# Minibinder variants against a DUF2383 domain-containing protein

The target was a DUF2383 domain-containing protein from Bacteroidota.

Target sequence: METTNQKETIDSLNTLIQINNDRIQGYLTASAETTEHDLKNVFSDLMTASQECRRELVQEVVKLGGTPIEGTTVSGKIYRAWMDVKAAVTSKDRKAILNSCEFGEDAALKTYEGEIEGTALSGTEFLPLVKDQHAKLQSGHNKIKQLRDSIIS

Starting binder sequence: PPYKFTPKQKQIINSLGAFYNQAQKDIKEIYEKNGGKLTKKEIKDFAKQFKKYKKAFIKDLLEEIKKSQ

Computed backbone of the complex, before any changes:
């Protein structure tokens, strides 16, 4: 059953699906860039977290009778190309790769915060779900920032 | 009354600014690490990516504006 409010809710959930698609591809890009096992492990964990968040959101869109969005944003594709250029120019510098990830994390968090603060999810059962996912993304952002900030040189 | 961007449109506009700001920081760090120099290949690669990002931004913003009309 789909109404005008339900359509806005589906659109909000699909925005979050798309940002998780971008985040998954972002960590695949970063993992391919780095040769460091500790980073590959962290990126794999964070990619898995986004895959789980996406799965939850897809289930809710389908329950609402919507069509789950597929793919990533065009701007996200270009950003990942920028990540590759930067990694090549810096000789896959650990800090440069982590800075690329932190920017992506910040964009994803801002997207979640925008949907949480907006009206599309207000009063719905999806707001607690989305807030829980935001907390998981925040934890991942904090981990990336911690790894980056621990680099002395 | 003047046009008001939707929250989603504002997000797209803000993401362009955020990307340019981050890319400028990245280029500055590389420039300083290289002793105040960028190679011709680096300049060409950076220019190419800025052009691509500008096109992608315009497309995303126009598509989102269509949805709101």
């Amino acid at each position: 059953m789909e109404t005008t409010n339900q359509k806005e809710t589906i659109d909000s959930l699909n925005t979050l699906i798309q940002i998780n698609n971008d985040r998954i591809q972002g960590y695949l890009t970063a993992s391919a860039e780095t040769t460091e096992h500790d980073l590959k492990n962290v990126f794999s964990d964070l990619m898995t977290a986004s895959q789980e968040c996406r799965r939850e959101l897809v289930q809710e869109v389908v329950k609402l009778g919507g069509t789950p969005i597929e793919g990533t944003t065009v701007s996200g594709k270009i950003y990942r190309a920028w990540m590759d250029v930067k990694a090549a120019v810096t000789s896959k510098d650990r800090k440069a790769i982590l800075n690329s990830c932190e920017f992506g994390e910040d964009a994803a968090l801002k997207t979640y915060e925008g949907e949480i603060e907006g009206t599309a999810l207000s009063g719905t059962e999806f707001l607690p779900l989305v807030k829980d996912q935001h907390a998981k993304l925040q934890s991942g952002h904090n981990k990336i920032k911690q790894l980056r900030d621990s680099i002395i040189s | 009354p003047p046009y008001k961007f939707t929250p989603k449109q504002k997000q797209i506009i803000n993401s362009l600014g955020a990307f340019y700001n981050q890319a400028q920081k990245d280029i500055k760090e590389i420039y300083e690490k290289n002793g105040g120099k960028l190679t011709k290949k680096e300049i060409k690669d950076f220019a190419k990516q800025f052009k691509k990002y500008k096109k992608a931004f315009i497309k995303d913003l126009l598509e989102e504006i269509k949805k709101s009309q």

All structures and outcomes here were predicted by computation, and none was tested experimentally.

## 1. K33→R

The first edit exchanged lysine for arginine in binder helix 1. The starting design could not be placed reliably on the target, so the contacts of K33 were unknown. For target binding, K33→R was a probable wash. Placement stayed uncertain, though keeping the positive charge may explain why little changed. The start remained the working design.

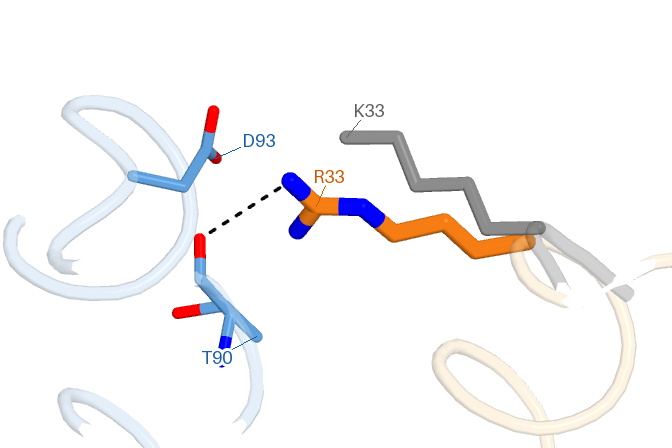
Binder edit K33→R near target T90 and D93, with the old side chain gray, the new one orange and target residues blue. Only one of the repeated predictions is pictured each time, with dashes for its possible hydrogen bonds; the description keeps to bonds found in a majority of the models.

## 2. D26→N

Binder D26, in helix 1, had no assignable partner and was changed to its neutral amide. In the D26→N variant, predicted recognition of the target was poorer than in the working design. No dependable binding mode emerged. Because the two side chains are similar in shape, the loss hinted that the negative charge mattered.

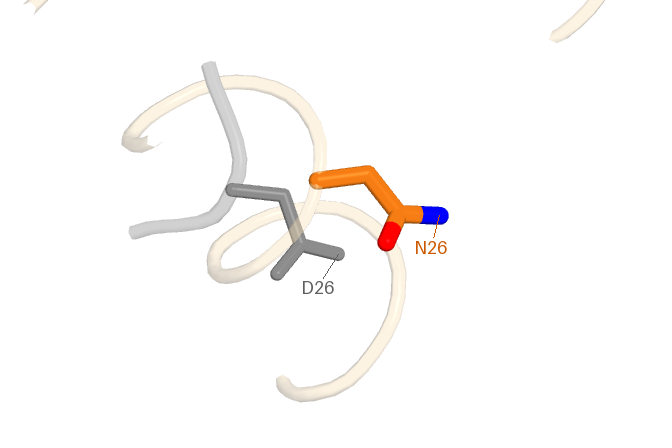
Binder edit D26→N, with the old binder superimposed on the new pose.

## 3. Y53→Q

Glutamine replaced the aromatic Y53 of binder helix 2, whose contacts were also undefined. Following Y53→Q, the binder was predicted to bind more weakly. The complex remained unresolved, so the loss of a broad packing surface was only a possible explanation.

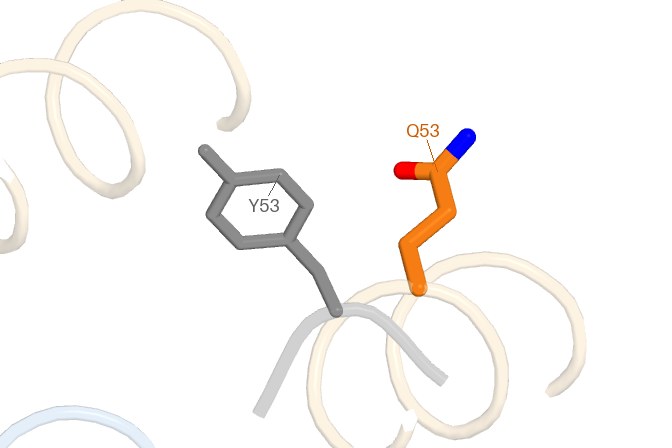
Binder edit Y53→Q, with the old binder overlaid on the new pose.

## 4. I30→Y

In binder helix 1, I30 had no established contacts and was enlarged to tyrosine. The edit lowered predicted affinity. A long ring with a hydroxyl tip may have suited the position less well than a compact, branched hydrocarbon, but the variant's placement was too doubtful to show this.

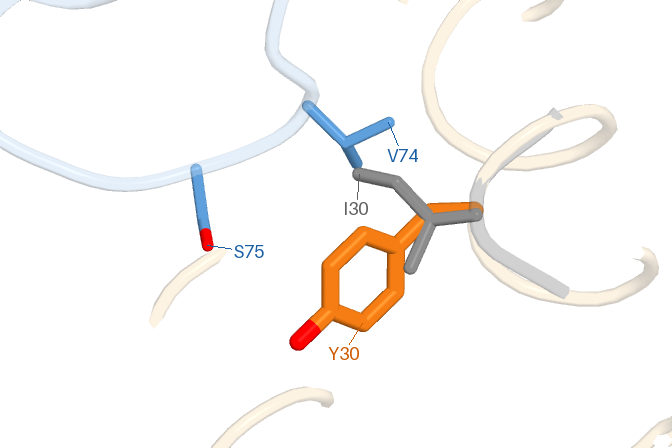
Binder edit I30→Y near target V74 and S75, with the old binder aligned to the new pose.

## 5. D60→N

This edit neutralized D60 in binder helix 2, another residue with unknown partners. D60→N was a probable impairment to target binding. No trustworthy contacts were available to explain it.

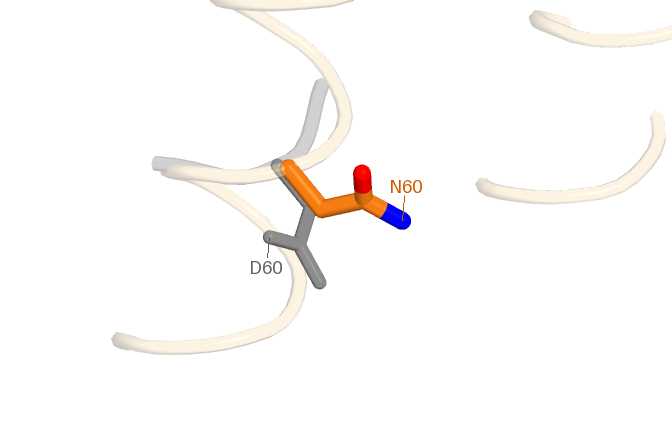
Binder edit D60→N, with the old binder fitted onto the new pose.

## 6. F19→E

Binder F19, in helix 1 and without defined contacts, was changed from an aromatic residue to an acid. The F19→E variant was predicted to recognize the target less well than the working design. Its orientation was uncertain too. If the position lay against the target, stripping water from a carboxylate could have been costly.

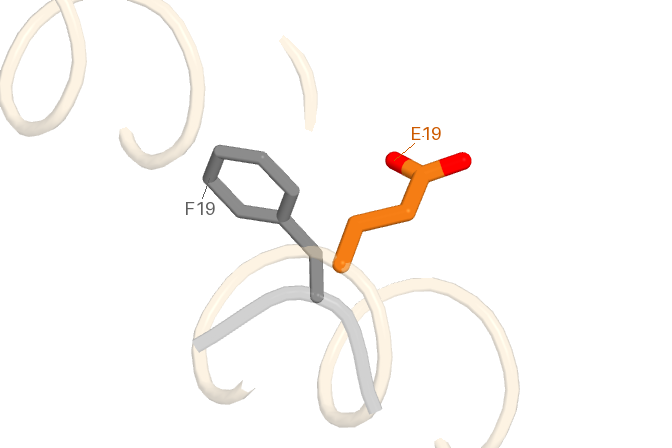
Binder edit F19→E, with the old binder superimposed on the new pose.

## 7. D60→K

The charge of binder D60, still without a known partner, was reversed. Following D60→K, modelled binding was weaker, and again no reliable interface appeared. Both asparagine and lysine had fared worse than aspartate, suggesting a role for the acid, perhaps in offsetting the many lysines of helix 2. The starting sequence was still the working design.

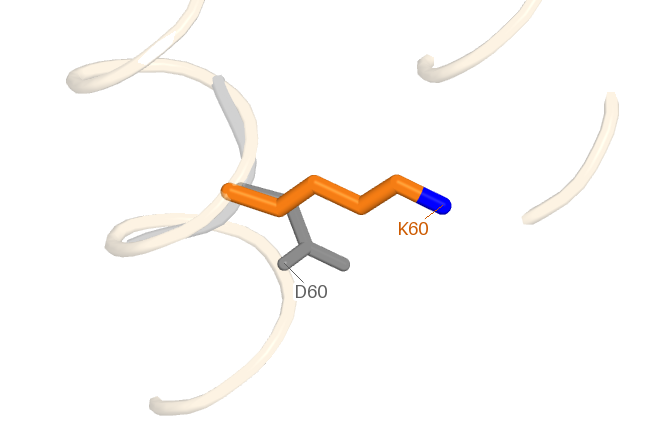
Binder edit D60→K, with the old binder overlaid on the new pose.

## 8. Q49→F

Phenylalanine replaced the polar Q49 in binder helix 2, whose contacts could not be assigned. The edit raised predicted affinity greatly.

The binder now adopted a well-defined position, with F49 resting against target A81, W82 and V85. These residues form a nonpolar patch on one face of a helix. A phenyl ring can cover such a patch without burying unsatisfied polar groups, as a glutamine amide might, and this probably anchored the complex. The variant became the working design.

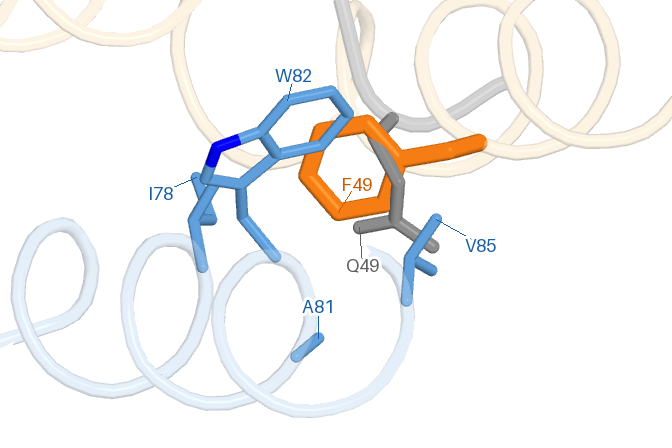
Binder edit Q49→F with target I78, A81, W82 and V85.

## 9. F50→G

Binder F50, the next residue in helix 2, lay against target W82 before this edit removed its side chain. F50→G was a probable impairment, and a large one. The binder no longer had a convincing position on the target. Losing the ring may have cost packing both at W82 and within the binder, while glycine's flexibility could also have loosened the helix.

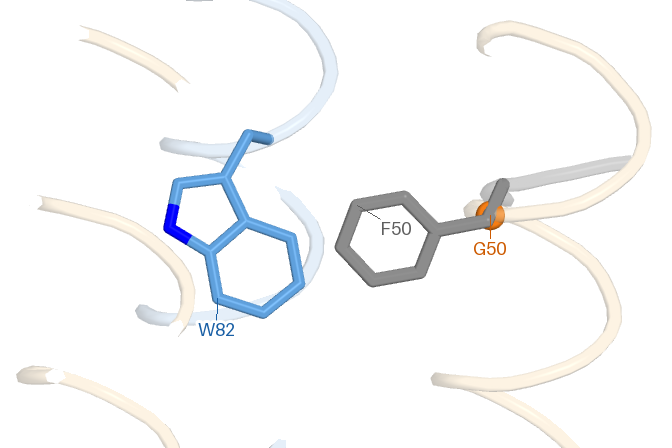
Binder edit F50→G with target W82.

## 10. A23→Y

The methyl group of binder A23, in helix 1, touched target W82. With tyrosine in its place, predicted recognition was far poorer than in the working design. The binding mode became uncertain. Alanine probably allowed the helix to approach the tryptophan closely, leaving no room for an added ring.

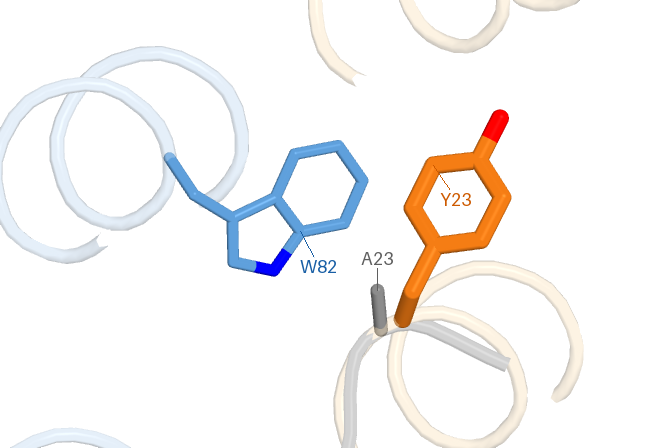
Binder edit A23→Y beside target W82, with the variant placed in the earlier design's pose.

## 11. I30→A

In the working design, binder I30 contacted target V89 and T90. Following its truncation to alanine, the binder was expected to bind much more weakly. New contacts could not be assigned with confidence. A lone methyl group was likely too short to reach the nonpolar surfaces of the valine and threonine.

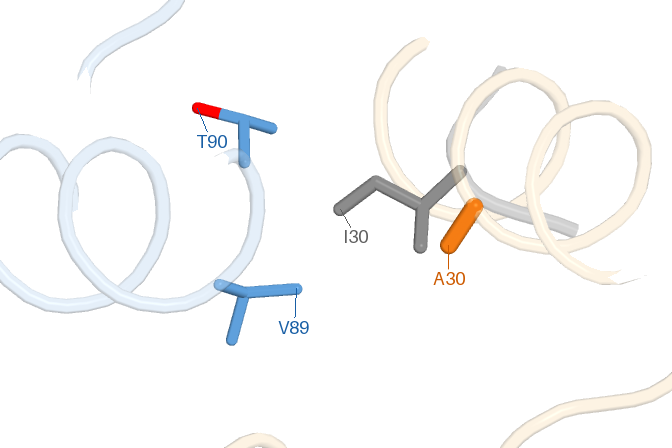
Binder edit I30→A near target V89 and T90, with the variant aligned to the earlier design's pose.

## 12. A18→V

Binder A18, in helix 1, sat against target F103 and was enlarged to valine. A18→V was a probable impairment. V18 still touched F103, so the contacts did not explain the decline. Valine's branching near the backbone is less favorable in a helix, which may have contributed.

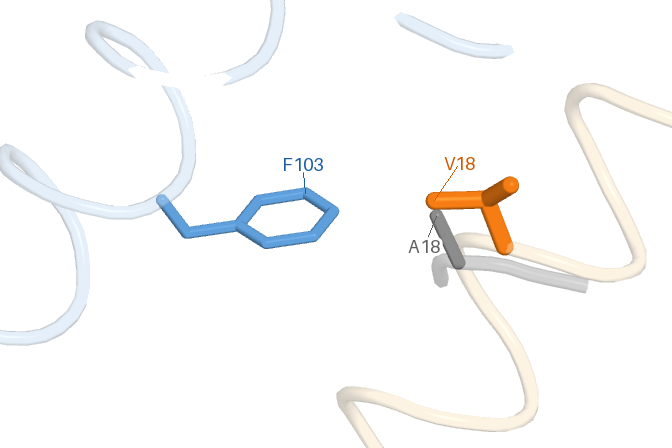
Binder edit A18→V with target F103.

## 13. K33→E

Binder K33 formed a salt bridge with target D93 in the working design, and this edit reversed its charge. In the K33→E variant, computed recognition was poorer. E33 made no lasting contact with the target. An attraction to D93 had probably become a repulsion, consistent with the earlier tolerance of arginine, although that was seen before Q49→F.

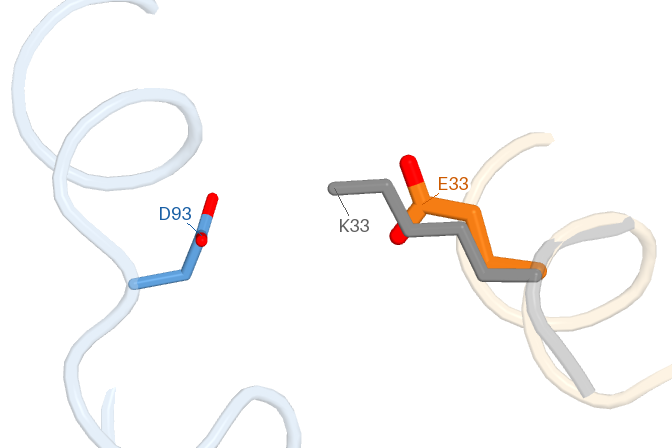
Binder edit K33→E with target D93.

## 14. A23→R

Binder A23, in contact with target W82, was replaced by a long, flexible cation. Following A23→R, predicted binding was much weaker, and the complex lost its defined arrangement. Arginine and tyrosine differ in chemistry but share bulk, so crowding was the simplest explanation for both results. A positive charge near target K86 may have added to the cost.

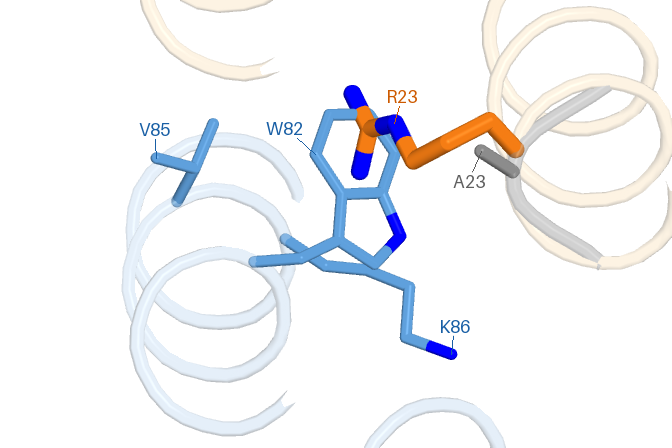
Binder edit A23→R near target W82, V85 and K86, with the variant set onto the earlier design's pose.

## 15. D26→F

Binder D26 hydrogen-bonded to target W82, formed a salt bridge with target K86 and lay against both. Replacing it with phenylalanine sharply lowered predicted affinity. The variant could not be positioned reliably. A phenyl ring offers neither the charge nor the acceptor oxygens of a carboxylate, and extra nonpolar surface apparently did not compensate.

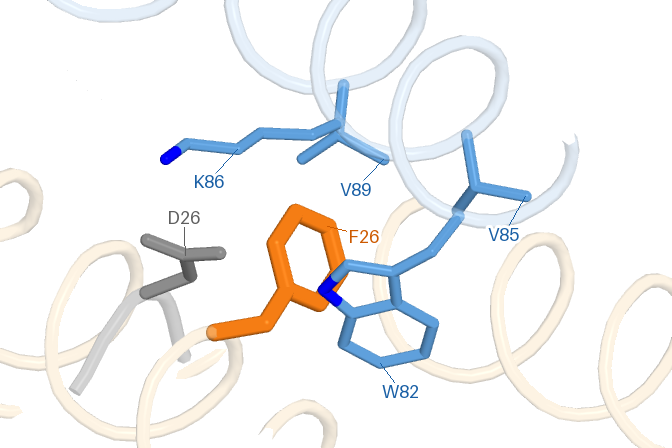
Binder edit D26→F with target W82, V85, K86 and V89.

## 16. I30→S

A small, polar serine replaced binder I30, which covered target V89 and T90. I30→S was a probable impairment of large size, and it left no dependable interface to inspect. Together with the alanine and tyrosine variants, it suggested that this site suited a medium-sized aliphatic side chain. The working design still carried only Q49→F.

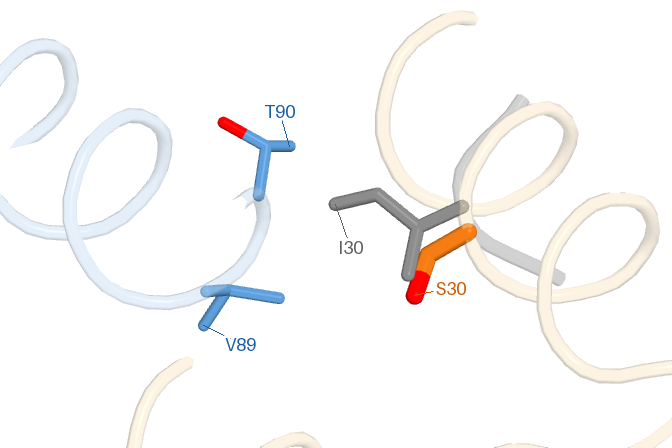
Binder edit I30→S near target V89 and T90, with the variant overlaid on the earlier design's pose.

## 17. L16→Y

Binder L16, in helix 1, made no persistent contact with the target and was changed to tyrosine. In the L16→Y variant, predicted recognition was improved over the working design.

Y16 rested against target S75. Elsewhere, binder F19 gained a contact with target F103, while binder A18, F50 and Y53 lost theirs with target F103, W82 and A81, respectively. Tyrosine's longer reach and polar tip plausibly suited the surface around the serine, though the wider readjustment may also have mattered. L16→Y was carried forward alongside Q49→F.

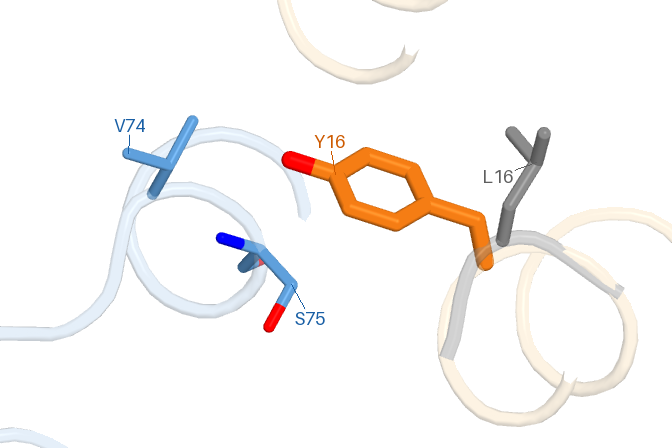
Binder edit L16→Y with target V74 and S75.

## 18. D26→L

Binder D26 had kept its hydrogen bond to target W82 and its salt bridge to target K86. Following its replacement by leucine, the binder was predicted to bind far more weakly. No clear binding mode survived. Leucine roughly resembles aspartate in shape, so lost polar interactions were a likelier cause than bulk. Asparagine, phenylalanine and leucine had all removed the charge, and all had fared worse.

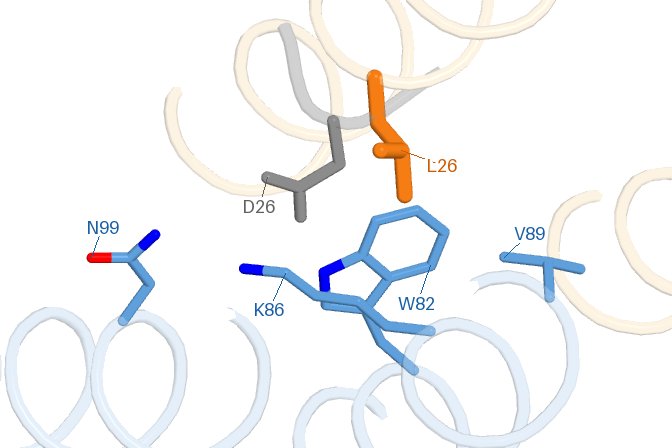
Binder edit D26→L with target W82, K86, V89 and N99.

## 19. F19→I

Binder F19 touched target I78, Y79, W82 and F103, and was exchanged for the smaller but still nonpolar isoleucine. The edit raised predicted affinity by a wide margin.

I19 kept the contacts with target Y79 and F103, gave up I78 and W82, and added S75. Binder A18 regained target F103, and binder K52 now met target I78. The compact side chain may have let both helices settle more comfortably, while preserving the hydrophobic character that glutamate had lacked. This edit was kept.

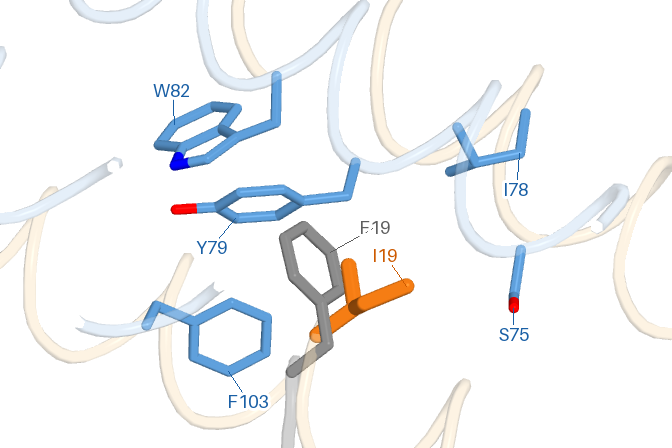
Binder edit F19→I with target S75, I78, Y79, W82 and F103.

## The best design and what the predictions favored

The best variant was L16→Y + F19→I + Q49→F. Its predicted binding was far better than that of the start, and its interface was modelled with confidence.

Final binder sequence: PPYKFTPKQKQIINSYGAIYNQAQKDIKEIYEKNGGKLTKKEIKDFAKFFKKYKKAFIKDLLEEIKKSQ

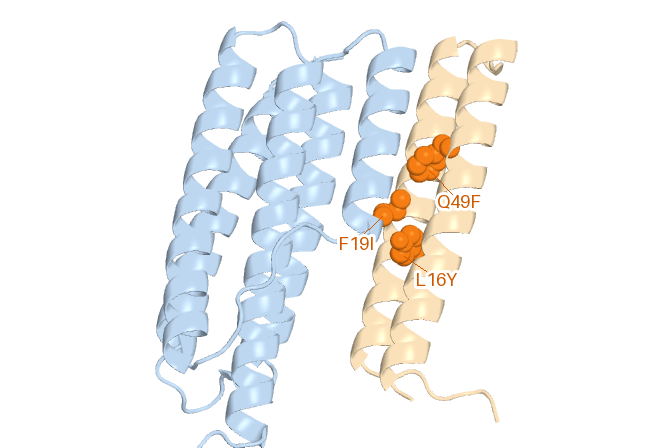
The whole final complex, with the target pale blue, the binder pale orange and the side chains that differ from the start shown as orange spheres.

The predictions favored a binder whose two helices covered the largely nonpolar helical surface around target W82. On binder helix 2, an aromatic ring at position 49 served far better than a polar amide, and in the final complex F49 met target I78, A81 and W82. Binder F46 extended the patch over target W82, V85 and V89, though it was never varied. Binder Y53 and D60, which ended up against target I78 and V74 respectively, were preferred to their replacements in the starting design. Binder F50 was strongly preferred to glycine, although its direct target contact later disappeared.

On binder helix 1, the favored side chains differed by site. Position 16 suited tyrosine, which in the final complex both touched target S75 and hydrogen-bonded to its backbone. Isoleucine was preferred at position 19, against target Y79 and F103, and at position 30, against target V89 and T90. Alanine was favored at positions 18 and 23, facing the rings of target F103 and W82. The preferred charges complemented the target: an acid at binder position 26 for target W82 and K86, and a base at position 33, whose salt bridge to target D93 appeared in an intermediate design but was not among the final contacts.

The predictions argued against adding bulk at binder positions 18 and 23, removing the acids at 26 and 60, introducing an acid at 19 or 33, and making position 30 either small or aromatic. Added hydrophobic surface appeared to help only where it fitted and displaced no polar pairing.